The antibody Fv in this run covered a largely helical face of a GNAT family protein from Bacillales. The surface took in two helices, nearby strands and loops, and the end of the chain, with arginines and lysines set among patches of nonpolar side chains.

Target sequence: MTITVLDKKTGKIVGSSRFLDISEAHRSLEIGWTWYNPENWRTSVNTETKLLMLQYAFESMRVNRVQFCTDSRNVRSQTAIARLGAQREGVLRKHRIIADGYVRDTVVFSILKEEWPMVKTGLQDKLNRV

Starting Fv: VH: QVQLKESGPGLVAPSQSLSITCTVSGFSLTKYGFHWVRQPPGKGLEWLGVINEKGKKAYNSALMSRLSINRDNSKSQVFLKLNSLQTDDTAIYYCARDDDGYTDDINYWGQGTLVTVSA VL: DIQMTQSPASLSASVGETVTITCRASENILYFPAWYQHKQGKSPQLLVYNAYMLAEGVPSRFSGSGSGTQFSLKINSLQPEDFGSYYCQHIFSKTRTFGGGTKLEIK

Modelled complex:
Amino acid sequence: MTITVLDKKTGKIVGSSRFLDISEAHRSLEIGWTWYNPENWRTSVNTETKLLMLQYAFESMRVNRVQFCTDSRNVRSQTAIARLGAQREGVLRKHRIIADGYVRDTVVFSILKEEWPMVKTGLQDKLNRV
Amino acid sequence: QVQLKESGPGLVAPSQSLSITCTVSGFSLTKYGFHWVRQPPGKGLEWLGVINEKGKKAYNSALMSRLSINRDNSKSQVFLKLNSLQTDDTAIYYCARDDDGYTDDINYWGQGTLVTVSA
Amino acid sequence: DIQMTQSPASLSASVGETVTITCRASENILYFPAWYQHKQGKSPQLLVYNAYMLAEGVPSRFSGSGSGTQFSLKINSLQPEDFGSYYCQHIFSKTRTFGGGTKLEIK
């Protein structure tokens, strides 16, 4: 399920994110395929988007686990995920072959149902500071 | 190149007010928050407060009655004011840039300015 | 305010040793603490953010770990430039309290 991110003052598309691997049986999902236009980097846009997506996942879909995966070479993405308050769980070695033939290692992060109330407070506090 | 530089009075008498200016260069401060931190002689770091890009503030609760932080984006400056000085307000005062509105990781610091509060 | 209790207050070690500094939060703060190095006459420098993420340019001999209320900074194979003071800081609430610091001295 793809989420389009809009700037509500201008109505312009400023980014995108997705729910992936939604499992009702395991009460889990992944958030990924996130991008923003560079002018929105270092703004509240990512925090607002993730707050809404995580709230929907934990409070409406009632999942136990939200997962984030990114390439081990992608330090920006790893940093952004960690800054949400996600726990790094490990690296999946030689996890995928990507379009150019590179065999990537994937870093896995998660937020759990029990952690969500504190993560939510942290994201709301960040929005009140920005 | 990102730079922050504190400019303060050096020596101030007790009961007076302290004003320190942090002048920034090498970046536009409009998207960033700024922290103030001090270190008294022989003691550890003490966080004083923060001002975000929208002018919203948070202060160390022990000092909030005496402390004020402001910014002037047009001058590329951030200001600290501390009223009713005591001798234990003697410290090196630092300004620092909040690099990311999502975390309070502070990568860029000024070199600090020593303020001595003495009769 | 969330209190950060740091230990030890001072530590003596030789070049090449491995040391661990700990920090305890009065409340659960998940993965939000940071670690700073502060050498006399220098500005503080960020080492670790979000408990376990190394800041840019920080050598891999530094590592952070922990969650909830217990956090550690580990320095493998100490170098002469590693001597100085180390501080944890929480970033979870409105205030950003530093720990009391750990002074790392040459033995």
């Amino acid at each position: 399920m793809t989420i389009t991110v809009l700037d509500k003052k201008t109505g312009k598309i400023v980014g995108s994110s997705r729910f992936l691997d939604i499992s009702e049986a395991h009460r889990s999902l992944e958030i990924g395929w996130t991008w923003y236009n560079p002018e929105n980097w270092r703004t509240s846009v990512n925090t607002e988007t993730k707050l809404l997506m995580l709230q929907y996942a934990f409070e409406s879909m009632r999942v136990n686990r939200v997962q984030f995966c990114t390439d081990s070479r992608n330090v920006r993405s790893q940093t952004a995920i960690a800054r949400l308050g996600a726990q790094r769980e490990g690296v999946l070695r030689k996890h995928r072959i990507i379009a150019d033939g590179y065999v990537r290692d994937t870093v896995v992060f998660s937020i759990l149902k029990e952690e969500w109330p504190m993560v939510k407070t942290g994201l709301q506090d960040k929005l009140n500071r920005v | 190149q990102v730079q922050l530089k504190e400019s303060g009075p050096g020596l101030v008498a007790p009961s007076q007010s302290l004003s320190i200016t942090c002048t920034v260069s090498g970046f536009s401060l409009t998207k960033y928050g700024f922290h103030w931190v001090r270190q008294p002689p022989g003691k550890g770091l003490e966080w004083l407060g923060v001002i975000n890009e929208k002018g919203k503030k948070a202060y160390n609760s022990a000092l909030m009655s005496r402390l004020s932080i402001n910014r002037d984006n047009s001058k590329s400056q951030v200001f600290l004011k501390l009223n009713s000085l005591q001798t234990d307000d003697t410290a090196i005062y630092y300004c620092a840039r909040d690099d990311d509105g999502y975390t309070d990781d502070i990568n860029y610091w000024g070199q600090g300015t020593l303020v001595t509060v003495s009769a | 305010d969330i209190q950060m209790t740091q230990s030890p207050a001072s530590l003596s070690a030789s070049v090449g040793e491995t040391v661990t500094i700990t920090c305890r939060a009065s409340e659960n703060i998940l993965y939000f603490p940071a670690w700073y190095q502060h050498k006399q006459g220098k500005s503080p420098q960020l080492l670790v953010y979000n408990a376990y993420m190394l800041a840019e340019g920080v050598p891999s001999r530094f590592s952070g770990s922990g969650s909830g209320t217990q956090f550690s900074l580990k320095i493998n194979s100490l170098q002469p430039e590693d001597f100085g003071s180390y501080y944890c800081q929480h970033i979870f609430s409105k205030t950003r309290t530093f720990g009391g610091g750990t002074k790392l001295e040459i033995k």

All structures and binding effects here came from computation, not experiment. Numbering runs sequentially along each chain rather than by an antibody scheme. Binder residues are marked VH or VL, and unmarked ones belong to the target. Each candidate was built from, and compared with, the best design so far, called the incumbent.

## Candidate 1: VL Tyr52 to Phe

VL Tyr52, in CDR-L2, lay against Ala82 and Arg88 and hydrogen bonded to the backbone of Ala86 and Arg88. With Phe there, predicted binding was reduced, and the complex could not be modelled reliably. Phe lacks only the hydroxyl, so that group probably helped anchor the loop.

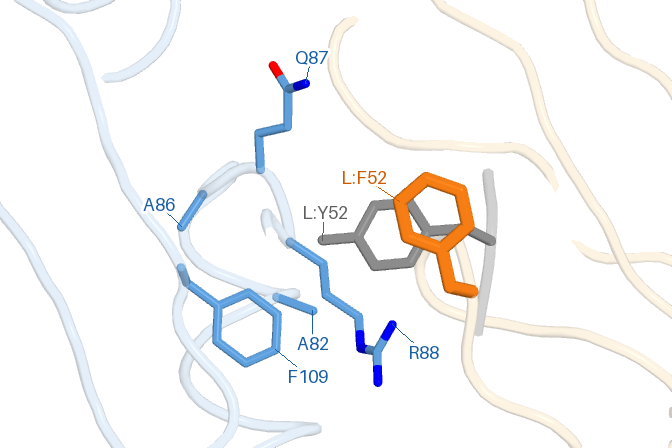
VL Tyr52 to Phe near Ala82, Ala86 and Arg88, with the old side chain gray, the new one orange and the target's residues blue. Here and below, any dashes link polar atoms that lie close in one sampled model; the text follows the consensus of the predictions, so the two can differ.

## Candidate 2: VL Arg96 to Gln

VL Arg96, in CDR-L3, sat close to Arg129, another positive charge. Its replacement by Gln was predicted to weaken binding and left the pose uncertain. Removing a like charge should relieve repulsion, so the contacts did not explain this result.

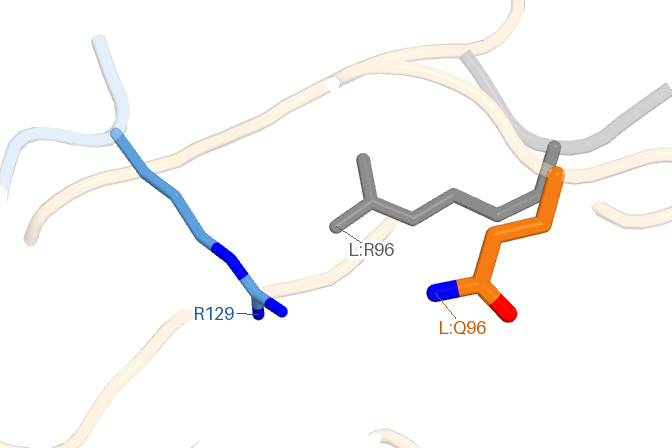
VL Arg96 to Gln, shown with Arg129.

## Candidate 3: VH Lys56 to Tyr, VH Asp105 to Gln, VL Phe32 to Val

VH Lys56 hydrogen bonded to the Asn128 backbone, VH Asp105 formed a salt bridge with Arg83, and VL Phe32 rested on Leu84 and Gly85. The triple substitution scored below the incumbent, with no dependable pose. Losing an acid or an aromatic ring could have mattered, but no single substitution could be blamed.

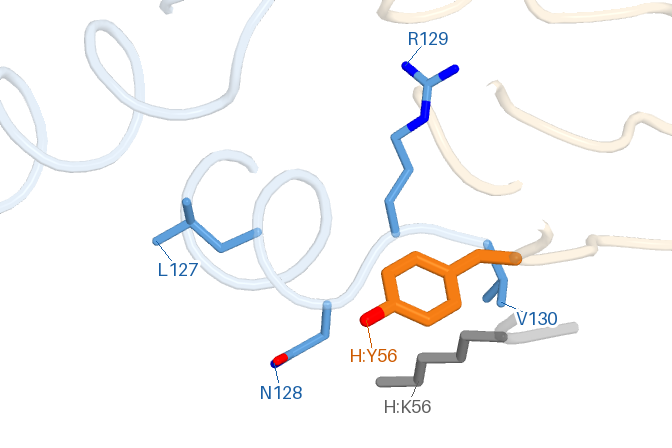
VH Lys56 to Tyr beside Leu127, Asn128, Arg129 and Val130.

## Candidate 4: VH Gly101 to Met

VH Gly101, in CDR-H3, only grazed Lys126, Arg129 and Val130. Met was computed to be unfavorable, and the Fv found no clear placement. Glycine takes little room and permits unusual backbone angles, either of which this loop may have needed.

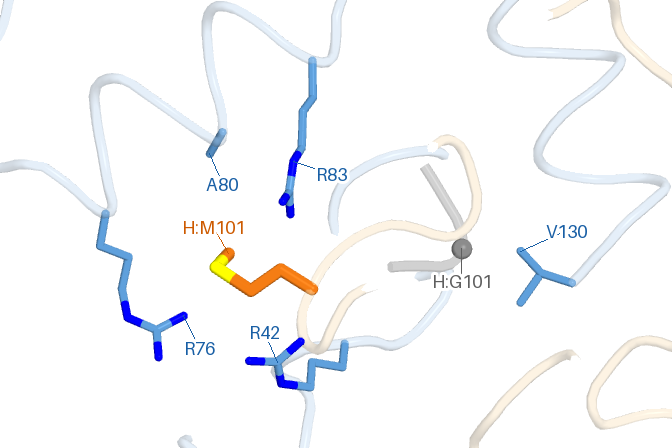
VH Gly101 to Met, laid onto the earlier design's pose, with Arg42, Arg76, Arg83 and Val130.

## Candidate 5: VH Lys31 to Arg

VH Lys31, in CDR-H1, made only glancing contact with Glu39 and Arg42. Arg preserved the charge, yet predicted affinity was lower and the binding geometry was unresolved. So marginal a contact offered no clear explanation.

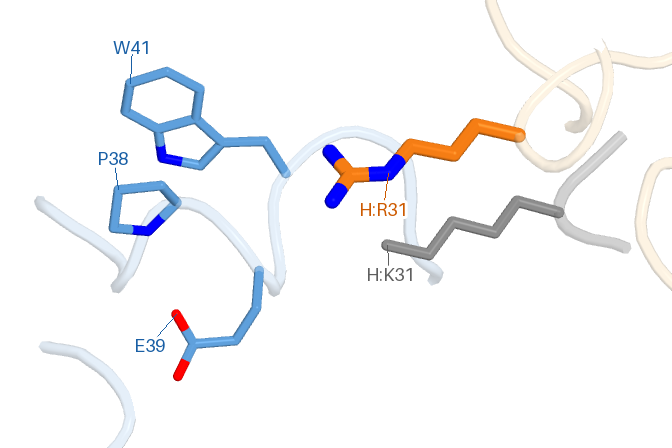
VH Lys31 to Arg near Pro38, Glu39 and Trp41.

## Candidate 6: VH Lys31 to Trp

The same lightly engaged lysine next became a large aromatic residue. Predicted binding was sharply reduced, again without a trustworthy pose. Both Arg and Trp are bulkier than Lys, which suggested that this edge of the interface tolerated extra size poorly.

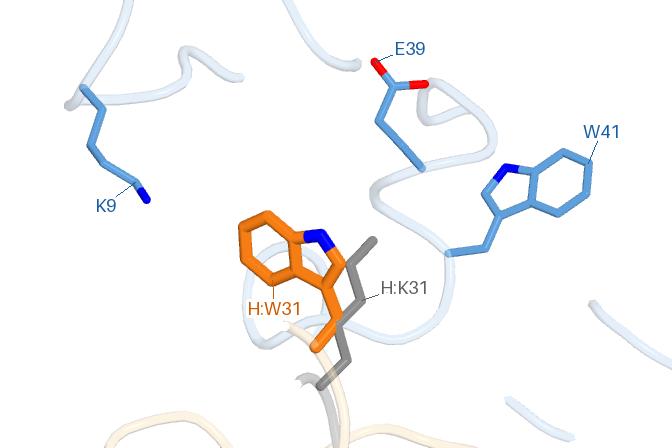
VH Lys31 to Trp near the target's Lys9, Glu39 and Trp41.

## Candidate 7: VL Ile91 to Tyr

VL Ile91, in CDR-L3, had no lasting contact with the target. Tyr improved predicted binding, and this candidate became the incumbent.

The new ring merely brushed Arg129, but contacts shifted in CDR-H3. VH Asp104 gained a salt bridge with Lys126, while VH Asp99 lost its backbone hydrogen bond to Arg42. VH Asp100 stopped packing against Arg83, as did VH Tyr102 against Lys126. The benefit was probably indirect, perhaps through reseating that neighboring loop.

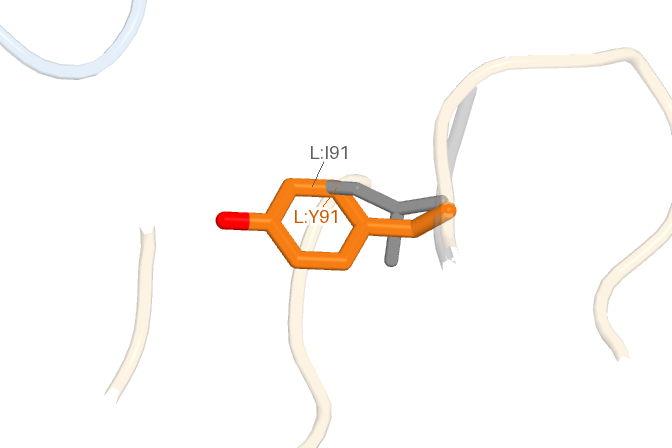
VL Ile91 to Tyr, with no target residue close enough to be drawn.

## Candidate 8: VH Asp99 to Tyr, VH Thr103 to Met, VL Asn50 to Trp

In the new incumbent, VH Asp99 formed a salt bridge with Arg83. VH Thr103 and VL Asn50 touched Val130 and Ala82, respectively, each hydrogen bonding to its partner's backbone. This candidate scored far below the incumbent and could not be placed with confidence. Three small polar side chains had become large, more hydrophobic ones, plausibly costing both bonds and fit, though their separate effects were unknown.

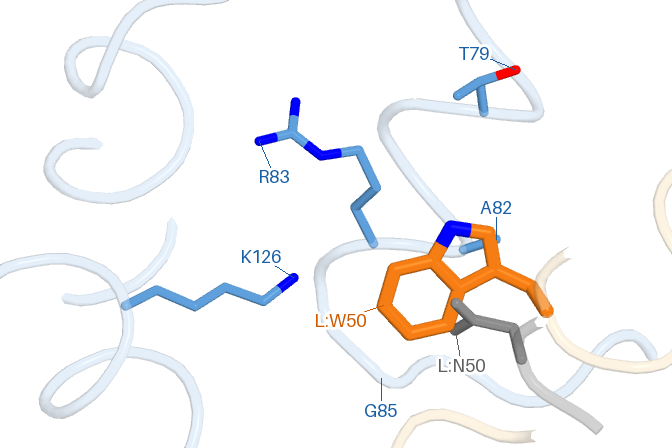
VL Asn50 to Trp among Thr79, Ala82, Arg83, Gly85 and Lys126.

## Candidate 9: VL Tyr31 to Asn

VL Tyr31, in CDR-L1, leaned on Ala86 and Gln87 and hydrogen bonded to the latter. With Asn, predicted affinity was much higher, and the substitution was carried forward.

VL Asn31 hydrogen bonded to the backbone of Ala82 and Ala86 and nestled against Gly85, while VH Val50 lost contact with Val130. The target's helix gives way to a loop here, and such places often leave backbone groups free to take a partner. A short amide seemed better suited to meeting them than a long ring.

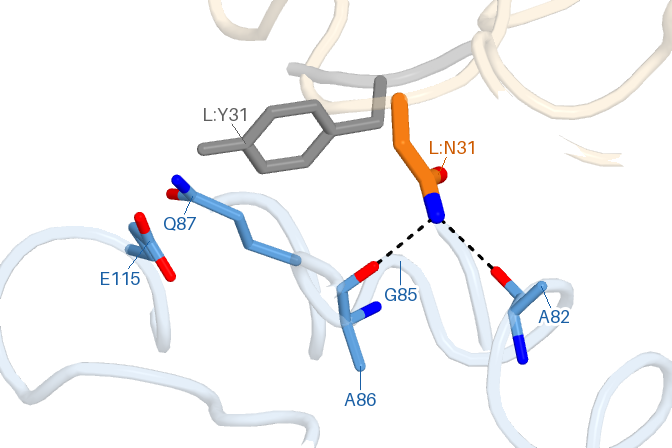
VL Tyr31 to Asn beside Ala82, Gly85, Ala86 and Gln87.

## Candidate 10: VH Asn52 to Tyr, VL Phe32 to Tyr, VL Lys94 to Ser

VH Asn52 hydrogen bonded to the Arg129 backbone and touched Val130. VL Phe32 now lay on Arg83 and Gly85, and VL Lys94 had no persistent partner. Together the substitutions were predicted to strengthen binding, and all three entered the incumbent.

VL Tyr32 kept the ring's contacts, reached Lys126 and added hydrogen bonds to the backbone of Arg83 and Gly85. VH Tyr52 settled against Arg129, which VL Ser94 just skimmed. Elsewhere, VH Lys56 came to rest on Arg129, and VH Asp100 gained a salt bridge with Arg83. The added hydroxyl at VL 32 and the removal of a positive charge near a basic surface were both plausible contributors, but neither was tested alone.

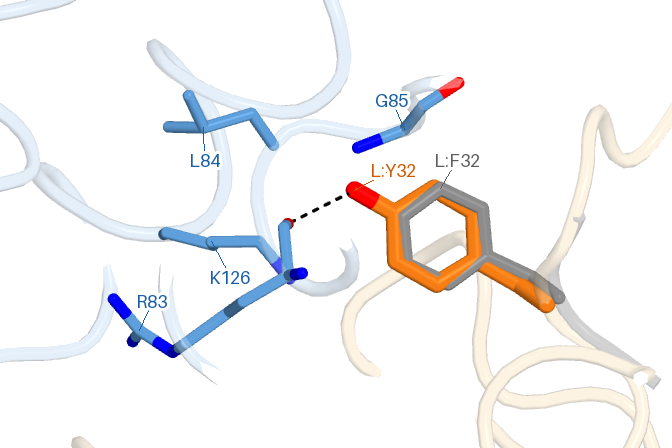
VL Phe32 to Tyr with Arg83, Leu84, Gly85 and Lys126.

## Candidate 11: VL Phe92 to Tyr

VL Phe92 sat against Met118 and Gly122 on the target's last helix. Predicted binding was essentially unchanged with Tyr, so Phe stayed. Tyr kept both contacts and added a hydrogen bond to the Met118 backbone, which may only have replaced bonds to water.

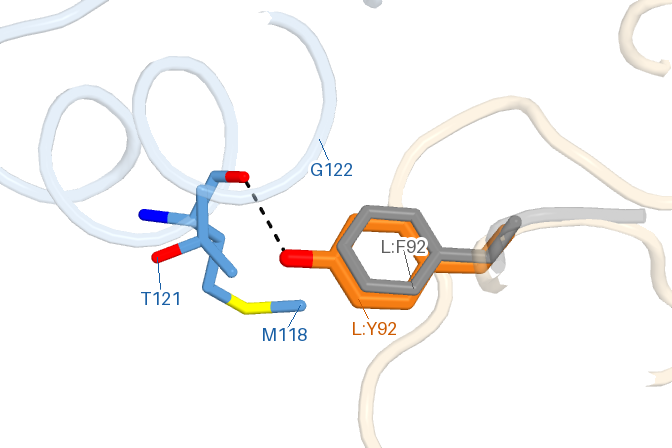
VL Phe92 to Tyr next to Met118, Thr121 and Gly122.

## Candidate 12: VH Tyr102 to Leu, VH Asp104 to Glu, VL Tyr52 to Trp

VH Tyr102 contacted Arg42, Arg76 and Thr79, and VH Asp104 formed salt bridges with Arg83, Lys126 and Arg129. VL Tyr52 touched Ala82, Arg88 and Phe109 and hydrogen bonded with Ala86 and Arg88. The combination was computed to be unfavorable and was dropped.

VH Leu102 shifted to Thr43 and Ser44. VH Glu104 kept only the Lys126 salt bridge, and VH Asp100 lost its own with Arg129. VL Trp52 retained the packing but neither hydrogen bond. New contacts from VH to Arg129 and Val130 apparently did not compensate, though the cost could not be assigned to any one substitution.

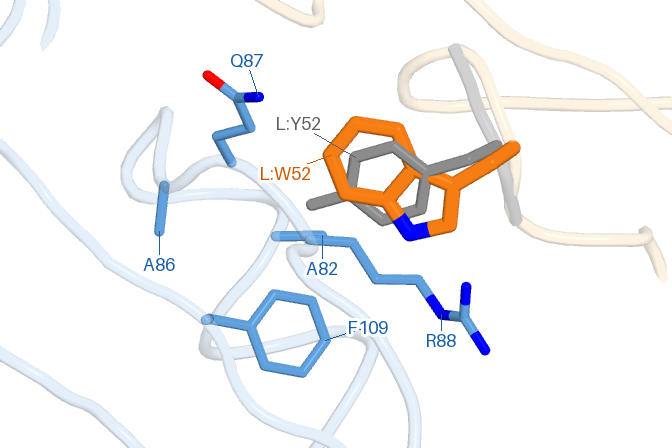
VL Tyr52 to Trp near Ala82, Ala86, Arg88 and Phe109.

## Candidate 13: VL Tyr32 to Gln

VL Tyr32 packed against Arg83, Gly85 and Lys126 and hydrogen bonded to the backbone of the first two. Gln lowered predicted affinity, and Tyr was retained.

VL Gln32 hydrogen bonded to the Arg83 backbone and to Lys126, and VH Lys54 gained a backbone hydrogen bond with Val130. However, the ring's packing and the Gly85 bond were gone, suggesting that this site needed a broad aromatic surface as well as a polar tip.

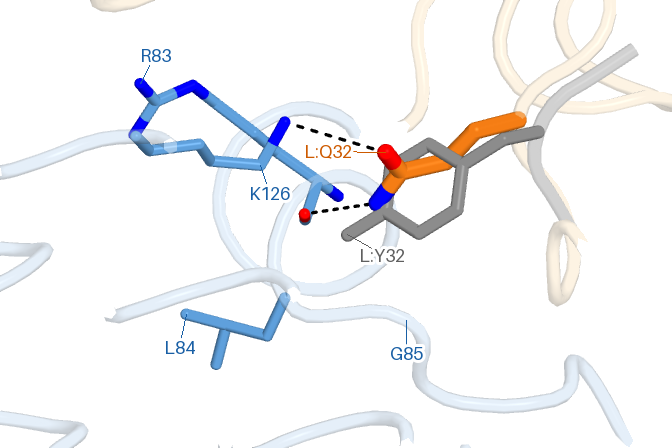
VL Tyr32 to Gln with Arg83, Leu84, Gly85 and Lys126.

## Candidate 14: VH Lys31 to Ser, VH Asn107 to Ala, VL Ser93 to Thr

Neither VH Lys31 nor VH Asn107 consistently touched the target, and VL Ser93 barely reached Asp125 and Arg129. The candidate scored about level with the incumbent, which remained in place.

Both new VH residues stayed clear of the target, while the VL Thr93 backbone hydrogen bonded to Arg129. VH gained contacts with Val130 and Thr43 but lost one with Arg76, along with salt bridges to Arg42 and Arg129. These gains and losses may have cancelled.

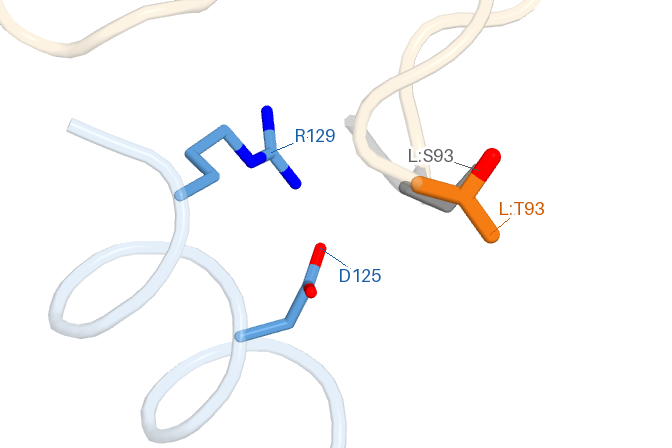
VL Ser93 to Thr beside Asp125 and Arg129.

## The final design

Candidate 10 was the best overall, with much higher predicted affinity than the start and a confidently modelled interface. It carried VH Asn52 to Tyr, VL Tyr31 to Asn, VL Phe32 to Tyr, VL Ile91 to Tyr and VL Lys94 to Ser.

Final Fv: VH: QVQLKESGPGLVAPSQSLSITCTVSGFSLTKYGFHWVRQPPGKGLEWLGVIYEKGKKAYNSALMSRLSINRDNSKSQVFLKLNSLQTDDTAIYYCARDDDGYTDDINYWGQGTLVTVSA VL: DIQMTQSPASLSASVGETVTITCRASENILNYPAWYQHKQGKSPQLLVYNAYMLAEGVPSRFSGSGSGTQFSLKINSLQPEDFGSYYCQHYFSSTRTFGGGTKLEIK

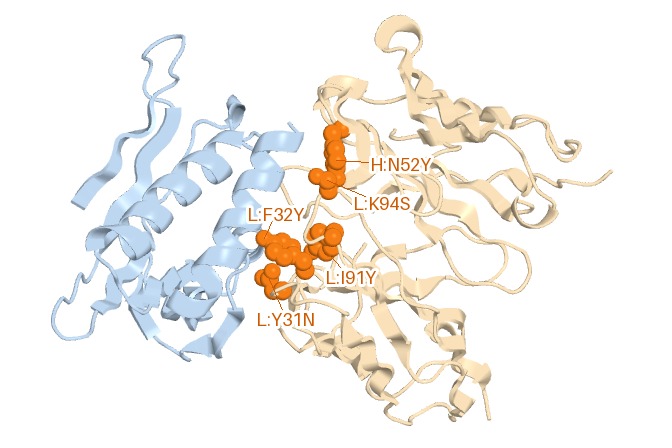
The whole final complex, with the target pale blue, the binder pale orange and the side chains that differ from the start as orange spheres.

## What the target wanted

Above all, the predictions favored hydrogen bonds to the target's backbone from Ala82 to Arg88. These came from short amides at VL 31 and VL 50 and tyrosines at VL 32 and VL 52, whose rings also supplied packing.

The basic patch of Arg42, Arg83, Lys126 and Arg129 was met by aspartates at VH 99, 100 and 104, with VH Tyr52 and VH Tyr102 lying against arginines. The Met118 patch took nonpolar side chains, VL Leu30 and VL Phe92, and a hydroxyl on the latter brought no predicted gain. Tyr was favored over Ile at VL 91 despite little direct contact.

The predictions argued against removing the hydroxyl at VL 52 or the ring at VL 32, adding bulk at VH 31 or VH 101, and swapping VL Arg96 for Gln. Every candidate that altered a CDR-H3 aspartate also had weaker predicted binding, though always alongside other substitutions.